Designing a minibinder against a DUF4440 protein

The target is a DUF4440 domain-containing protein from Betaproteobacteria, possibly one domain of it. The site is a surface of beta strands and adjoining loops that mixes nonpolar side chains with polar and positively charged ones.

Target sequence: MVASSIAKGSPMKALAAALLATCLGSMPVMPADVPPPSVPDPNVVATMKQLAQDWGDSLVTGDLDKLARILADDWSNFGAAGKPTSKESFLASLKDGKHKLASFELGPMDVKVLGDVAVVQGIVTEKRTDDGKDTSGKFVWMDVFVKRADKWVCVRSTGFRAK

Starting binder, 81 residues: SLEAAFLKLIEKGDEKGAERFLKSISDDDLKAQKARLILLELYAYAFSDKKPDKFLDEILEKLSKIFSEKEFREAFGLEEE

Here is the predicted structure of the unmutated complex.
Amino acid sequence: MVASSIAKGSPMKALAAALLATCLGSMPVMPADVPPPSVPDPNVVATMKQLAQDWGDSLVTGDLDKLARILADDWSNFGAAGKPTSKESFLASLKDGKHKLASFELGPMDVKVLGDVAVVQGIVTEKRTDDGKDTSGKFVWMDVFVKRADKWVCVRSTGFRAK
Amino acid sequence: SLEAAFLKLIEKGDEKGAERFLKSISDDDLKAQKARLILLELYAYAFSDKKPDKFLDEILEKLSKIFSEKEFREAFGLEEE
């Protein structure tokens, strides 16, 4: 009955002990009768696919108001430089013409739903320039969406050139 | 343990820790790419009210394949035991 003593301790120690017990212990449901962890809600999956399309469309057309509605105010992008790019910085760079997307084609997407959070990972083929240099290619991307006031907004992103 | 170091990162919610972590992976593009994907899954876990154990287990499994506990603690500025 280790779990019962965990529930009474400090919140941080209880959380750590519970996670350790789960990670270290046998999970009797996992190998034999674990249900598929979730077939994601098809409506959420469809919404994420539409958001990915809308995002790419906004970059192609230059509709930065549309893009700004997809991004949470606290959105950050984690690139190779390690320093996150803010929503404000990203929109400013697009407004200044530093990043131009001529076309894109969305590949397969994987969607994981954790209540009011969705993790979307996909592949995209892009024809683009950055600061006048051709940076076209195939990219892996991942976005974290949260549902705020019945609207899905993106809070964290990363991406990198696929090999 | 790697799990204890990971839980300390979640506890702090520390974006500076995330930045330090990513900067510490300078010489292996594949490792750096995997680390960024893991970081986003960590943020998803932190943002979620549900905190599903299976999702955390998957994150920890991915993390253990690319970091030792020492490397992880150094990257996130966590104290060694």

All structures and binding outcomes here come from computed models of the complex, and none is measured. Each round mutates the template, the best design so far, which is replaced only by a predicted improvement. Residues are the binder's unless marked as the target's.

Round 1 is E19D+S26T+L30E+F47L. Glu19 touches target Lys83 and Pro84, and Phe47 touches target Val146, Val155 and Arg156; the others lack steady contacts. Is the variant predicted to improve on the start?

Prediction: Yes, an improvement, and it becomes the template. Asp19 and Glu30 form salt bridges with target Arg156 and Lys163, Thr26 meets target Gly82, and Leu47 lies against target Val117 and Val146. Charge pairing may outweigh the hydrogen bonds Arg36 loses, though no mutation is isolated.

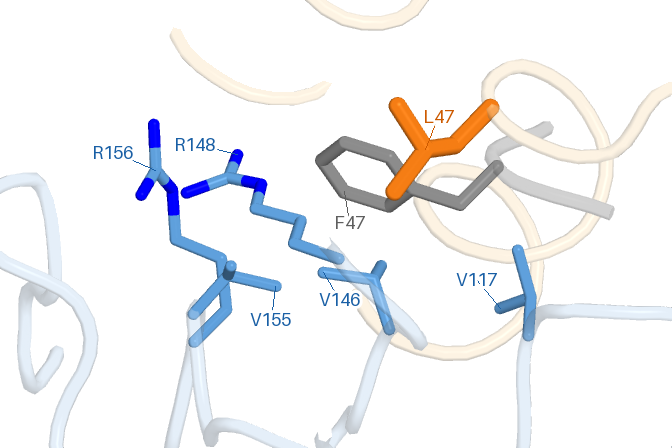
F47L, with the old side chain gray, the new one orange, and target Val117, Val146, Arg148, Val155 and Arg156 blue. The close-ups each come from a single predicted structure, whose polar contacts are dashed; only those that persist from model to model count as bonds in the text.

Round 2 is L22V+D27W+K50Q. Leu22 rests on target Phe78, Asp27 grazes target Ala80, and Lys50 meets target Leu114 and Gly115. Does binding go down?

Prediction: Yes, it drops. The binder sits differently, with Val22 and Trp27 making no steady contact and Gln50 only faint ones. Valine may be too short to reach target Phe78.

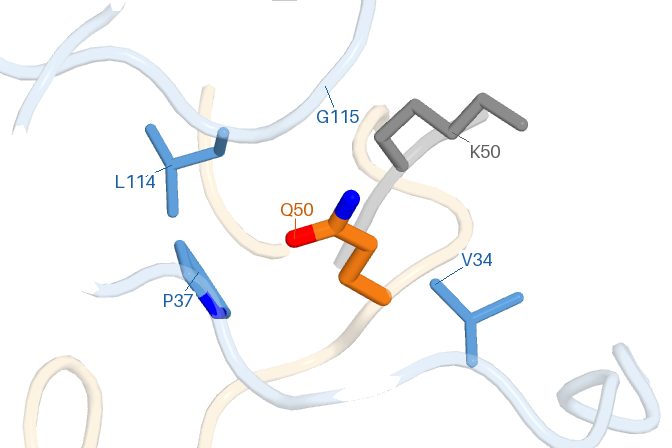
K50Q beside target Val34, Pro37, Leu114 and Gly115.

Round 3 is Q33P+Y45E+S48K+K50W. Gln33 touches target Phe160. Target Leu114 is grazed by Tyr45, touched by Lys50 and hydrogen-bonded through its backbone to Ser48. Is the variant worth pursuing?

Prediction: No, it binds far worse. No reliable placement emerges, so contacts cannot explain the loss, though proline may disturb helix 3.

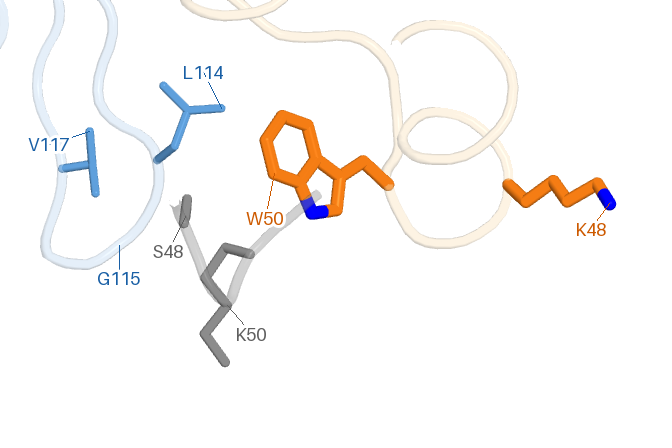
K50W+S48K overlaid on the template's pose, near target Leu114, Gly115 and Val117.

Round 4 is L22Y+T26F+A44I+F55Y. Leu22, Thr26 and Ala44 touch target Phe78, Gly82 and Val144 respectively, and Phe55 touches target Lys112 and Leu114. Is this a gain, a loss or neutral?

Prediction: A large loss. The binder cannot be placed with confidence. Every side chain grows, so crowding is a plausible guess.

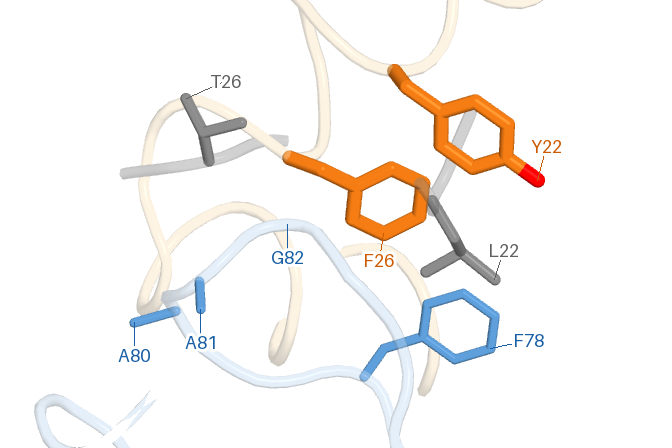
L22Y+T26F overlaid on the template's pose, near target Phe78, Ala80, Ala81 and Gly82.

Round 5 is P52D+E74K+E79D. Pro52 leans on target Leu114, while neither glutamate has a steady partner. Is the interaction likely to be reinforced?

Prediction: No, likely left as is. Asp52 keeps the contact and the other positions still make none, which may explain the tolerance.

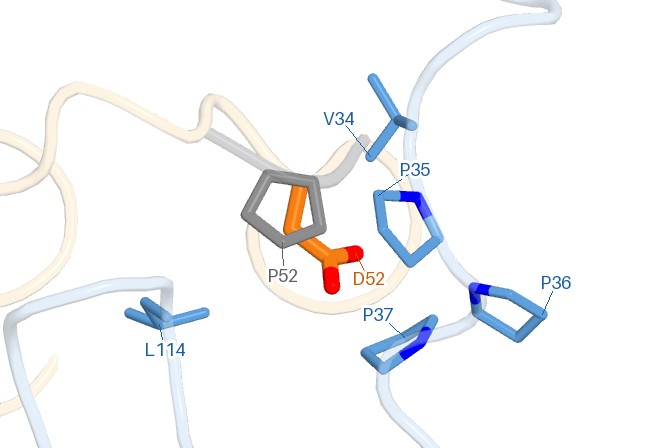
P52D beside target Leu114 and Val34 through Pro37.

Round 6 is D27Q+R36L+L40Y+K50F. Arg36 touches target Phe78, Gly79 and Thr158, and Leu40 covers target Met142, Val144 and Arg156 through Thr158. Asp27 and Lys50 sit as in round 2. Would binding suffer?

Prediction: Yes, severely. In a different pose, Tyr40 hydrogen-bonds to the backbone of target Ser157 but leaves target Val144, while Leu36 leaves target Gly79. Tyrosine may be too bulky for this central position.

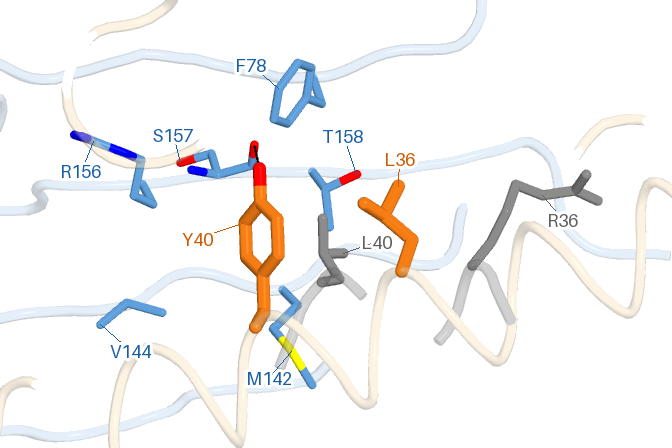
L40Y+R36L against target Phe78, Met142, Val144 and Arg156 through Thr158.

Round 7 is D27G+Q33M+L37M+E58D. Gln33 and Leu37 share target Phe160, with Leu37 also on target Val140 and Met142. Asp27 and Glu58 skim target Ala80 and Lys112. Is this predicted to beat the template?

Prediction: No, roughly equal. Gly27 forms a backbone hydrogen bond with target Ala80, but Asp28 loses its contact there. Both methionines preserve the packing, Met37 adding target Gln121, so flexible nonpolar chains seem acceptable here.

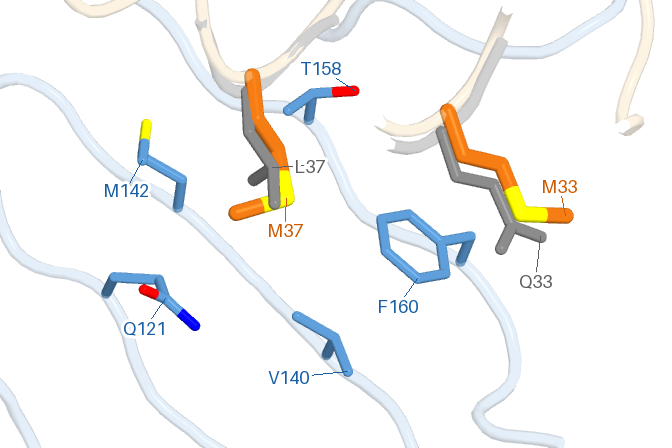
L37M+Q33M beside target Gln121, Val140, Met142 and Phe160.

Round 8 is E3R+K23E+L42I. Only Lys23 has a steady contact, with target Pro84. If these are introduced, does binding go down?

Prediction: No, it goes up, and this variant becomes the template. Glu23 keeps target Pro84 and, along with Asp19, gains target Phe78, although Glu41 loses its salt bridge to target Lys112. An acid may suit the region around target Arg156 better than lysine. Arg3 and Ile42 lack steady contacts but could contribute indirectly.

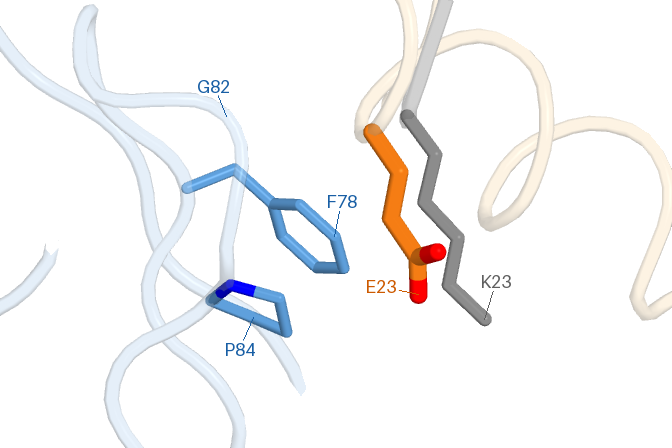
K23E beside target Phe78, Gly82 and Pro84.

Round 9 is L37M+L40Y+Y45F+K50F. Leu37 touches target Met142 and Phe160, and Leu40 covers the target's central strands. Tyr45 grazes target Leu114, which Lys50 also contacts. Is the variant worth pursuing?

Prediction: No, it binds far worse. Tyr40 again bonds to target Ser157 and Met37 broadens its contacts, but Arg36 loses packing against target Gly79 and Thr158, and Phe50 leaves target Leu114. The tyrosine may displace its neighbors.

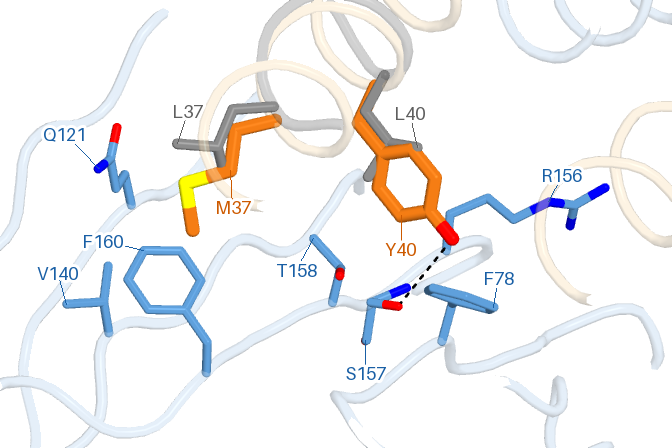
L40Y+L37M near target Phe78, Val140, Arg156 through Thr158, and Phe160.

Round 10 is D19Y+D27E+L37P+P52L. Asp19 pairs with target Arg156, Asp27 skims target Ala80, Leu37 meets target Met142 and Phe160, and Pro52 meets target Leu114. Gain, loss or neutral?

Prediction: A large loss. Tyr19 trades the salt bridge for a hydrogen bond, and Leu52 loses contact. Pro37 still packs, but it cannot donate a backbone hydrogen bond and probably strains helix 3.

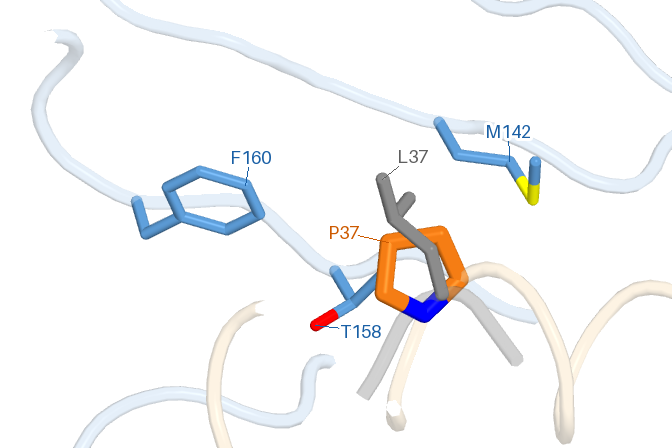
L37P beside target Met142, Thr158 and Phe160.

Round 11 is Q33Y+L47M+S48A+K62R. Gln33 touches target Phe160, Leu47 touches target Val117 and Val146, Ser48 bonds to target Leu114, and Lys62 lies near target Lys112. Is the interaction likely to be reinforced?

Prediction: No, likely much undermined. Tyr33 keeps its contact, but Met47 only brushes the valines, Ala48 lacks the bonding hydroxyl, and Arg62 still faces a like charge. This end of helix 3 probably loosens.

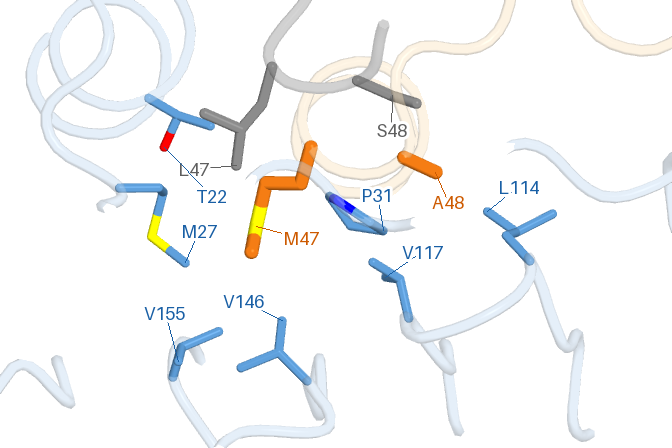
L47M+S48A near target Leu114, Val117, Val146 and Val155.

Round 12 is D19Y+Q33T+P52V. Asp19 engages target Phe78 and Arg156, while Gln33 and Pro52 touch target Phe160 and Leu114. Would binding suffer?

Prediction: Yes, it would. All three positions keep their packing, but Tyr19 cannot form the salt bridge. That may be the cost, although Glu15 takes up the pairing, so the contacts leave the cause uncertain.

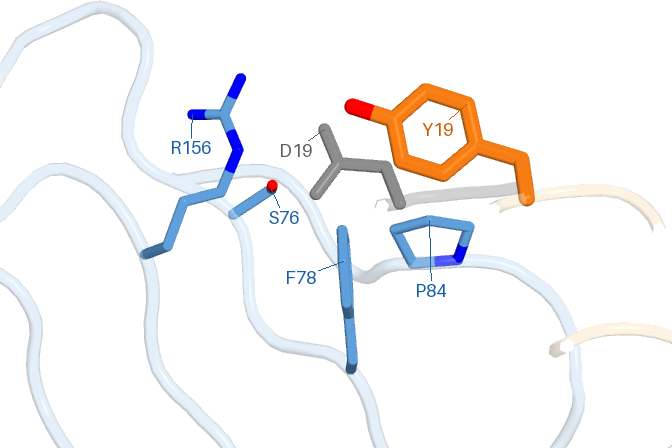
D19Y beside target Ser76, Phe78, Pro84 and Arg156.

Round 13 is I25F+D27F+F55V. Ile25 and Asp27 skim the loop around target Ala80, and Phe55 lies on target Lys112 and Leu114. Is an improvement predicted?

Prediction: No, a step backward. The new rings make only glancing contact, Val55 misses target Lys112, and Ser48 loses its hydrogen bond. Although Arg36 gains bonds to the target backbone, the smaller Val55 may leave this edge poorly supported.

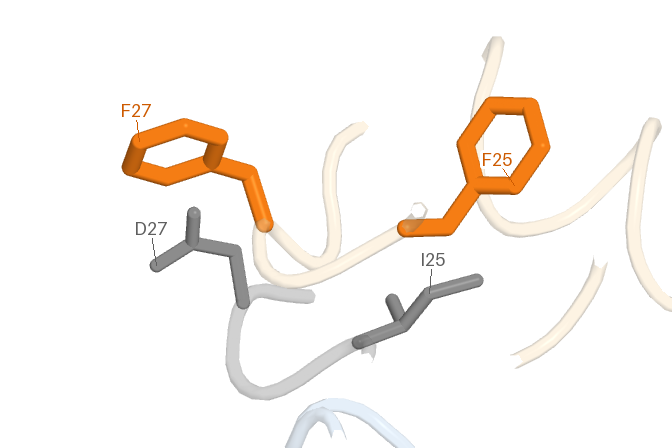
I25F+D27F, with no target residue near enough to draw.

Round 14 is I25V+F55R+E58Q. Ile25 skims the loop around target Ala80, Phe55 covers target Lys112 and Leu114, and Glu58 forms a salt bridge with that lysine. Does binding go down?

Prediction: Yes, it drops. Arg55 only grazes target Lys112, Gln58 loses the bridge, and Ser48 again loses its bond. Glu41 now pairs with the lysine, but lost packing and added positive charge likely outweigh that.

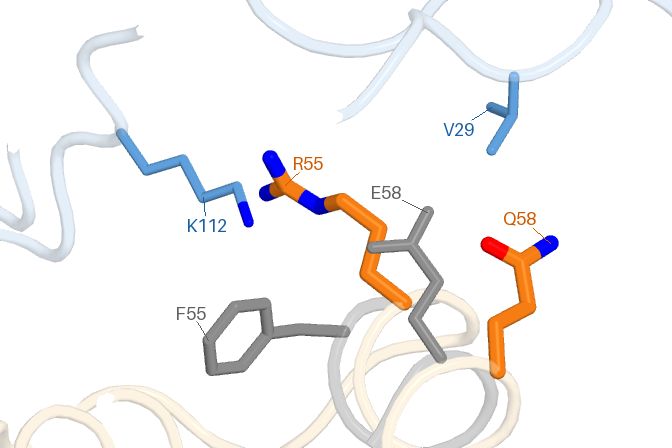
F55R+E58Q near target Val29 and Lys112.

Round 15 is E23V+Q33D+R36Y+L37I. Glu23 touches target Phe78 and Pro84, Arg36 hydrogen-bonds to target Thr158, and Gln33 and Leu37 share target Phe160. Is the variant worth pursuing?

Prediction: No, it binds far worse. Tyr36 reaches target Met12 and Leu15 but lacks the hydrogen bond, Val23 loses contact, and Asp19 loses its salt bridge. The extra packing apparently cannot replace these interactions.

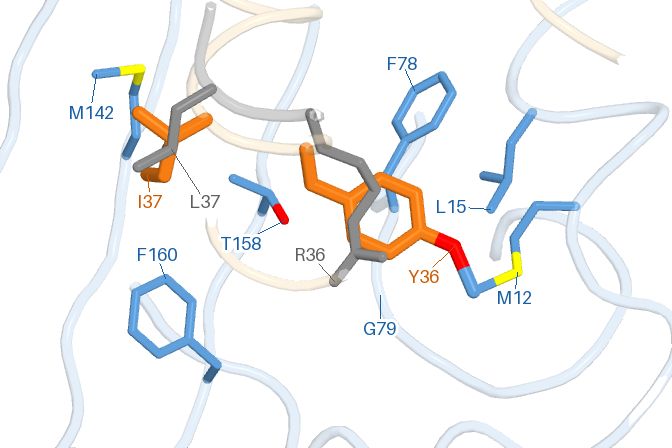
R36Y+L37I near target Met12, Leu15, Phe78, Thr158 and Phe160.

Round 16 is D19N+L40H+L47F+K50L. Asp19 pairs with target Arg156, Leu40 covers the target's central strands, Leu47 touches target Val117 and Val146, and Lys50 touches target Leu114 and Gly115. Gain, loss or neutral?

Prediction: Neutral. His40 bonds to the backbone of target Ser157, Phe47 resumes its original contacts, and Glu15 takes over the salt bridge. These may offset the lost Ser48 bond and the reduced contacts of Asn19 and Leu50.

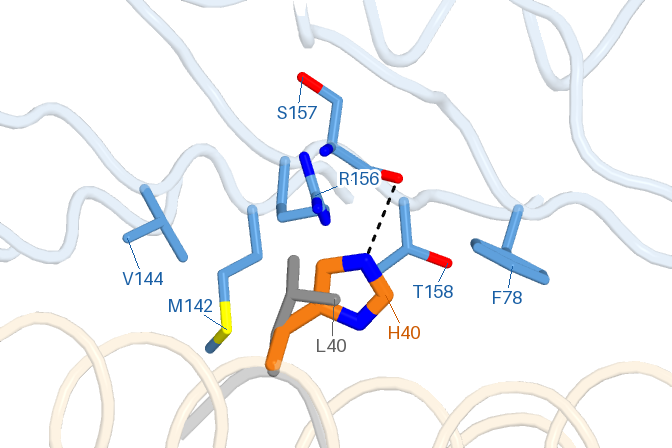
L40H against target Phe78, Met142, Val144 and Arg156 through Thr158.

Round 17 is L40Y+K50D+E74K. Leu40 and Lys50 start from those same contacts, and Glu74 has none that is steady. Would binding suffer?

Prediction: Yes, it would. Tyr40 bonds to the backbone of target Phe78 and Ser157, yet Asp19 and Arg36 lose packing, and Asp50 only brushes the target. Bulk may again be responsible, though every L40Y variant also mutates Lys50.

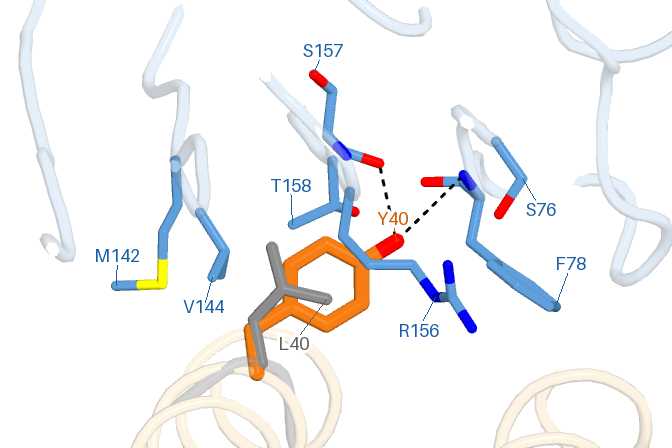
L40Y near target Phe78, Val144 and Arg156 through Thr158.

The best design is the round 8 template, carrying E3R+E19D+K23E+S26T+L30E+L42I+F47L. It is predicted to bind far better than the start, with a confidently modelled interface.

Final sequence: SLRAAFLKLIEKGDEKGADRFLESITDDDEKAQKARLILLEIYAYALSDKKPDKFLDEILEKLSKIFSEKEFREAFGLEEE

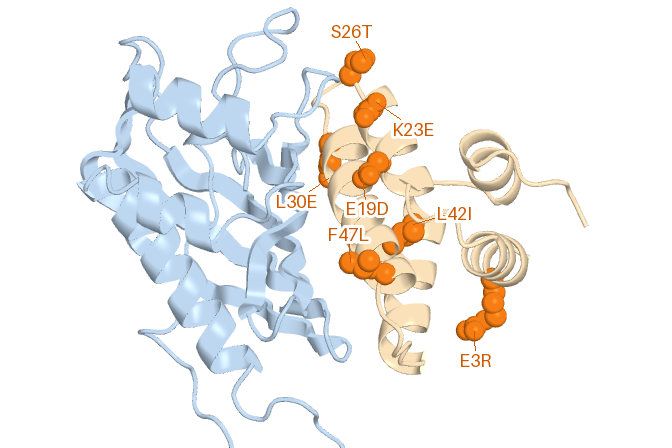
The final complex, with the target pale blue, the binder pale orange, and side chains that differ from the start as orange spheres.

The predictions favor an intact helix 3 across the target's strands, although grouped mutations make each positional preference an inference. Leu37, Leu40, Tyr43, Ala44 and Leu47 supply nonpolar packing from target Phe160 across Met142 and Val144 to Val117 and Val146, while Arg36 bonds to target Thr158. Methionine at 33 or 37 and histidine at 40 appear tolerated.

On one flank, the models favor acids at 19 and 23 with leucine at 22, around target Phe78 and Arg156. On the other, they favor a small hydrogen-bonding serine at 48, phenylalanine at 55 and a nearby acid, facing target Leu114 and Lys112. They disfavor variants with proline in helix 3, tyrosine at 19 or 40, replacements for Leu22, Arg36, Ser48 or Phe55, or several small contact residues enlarged at once.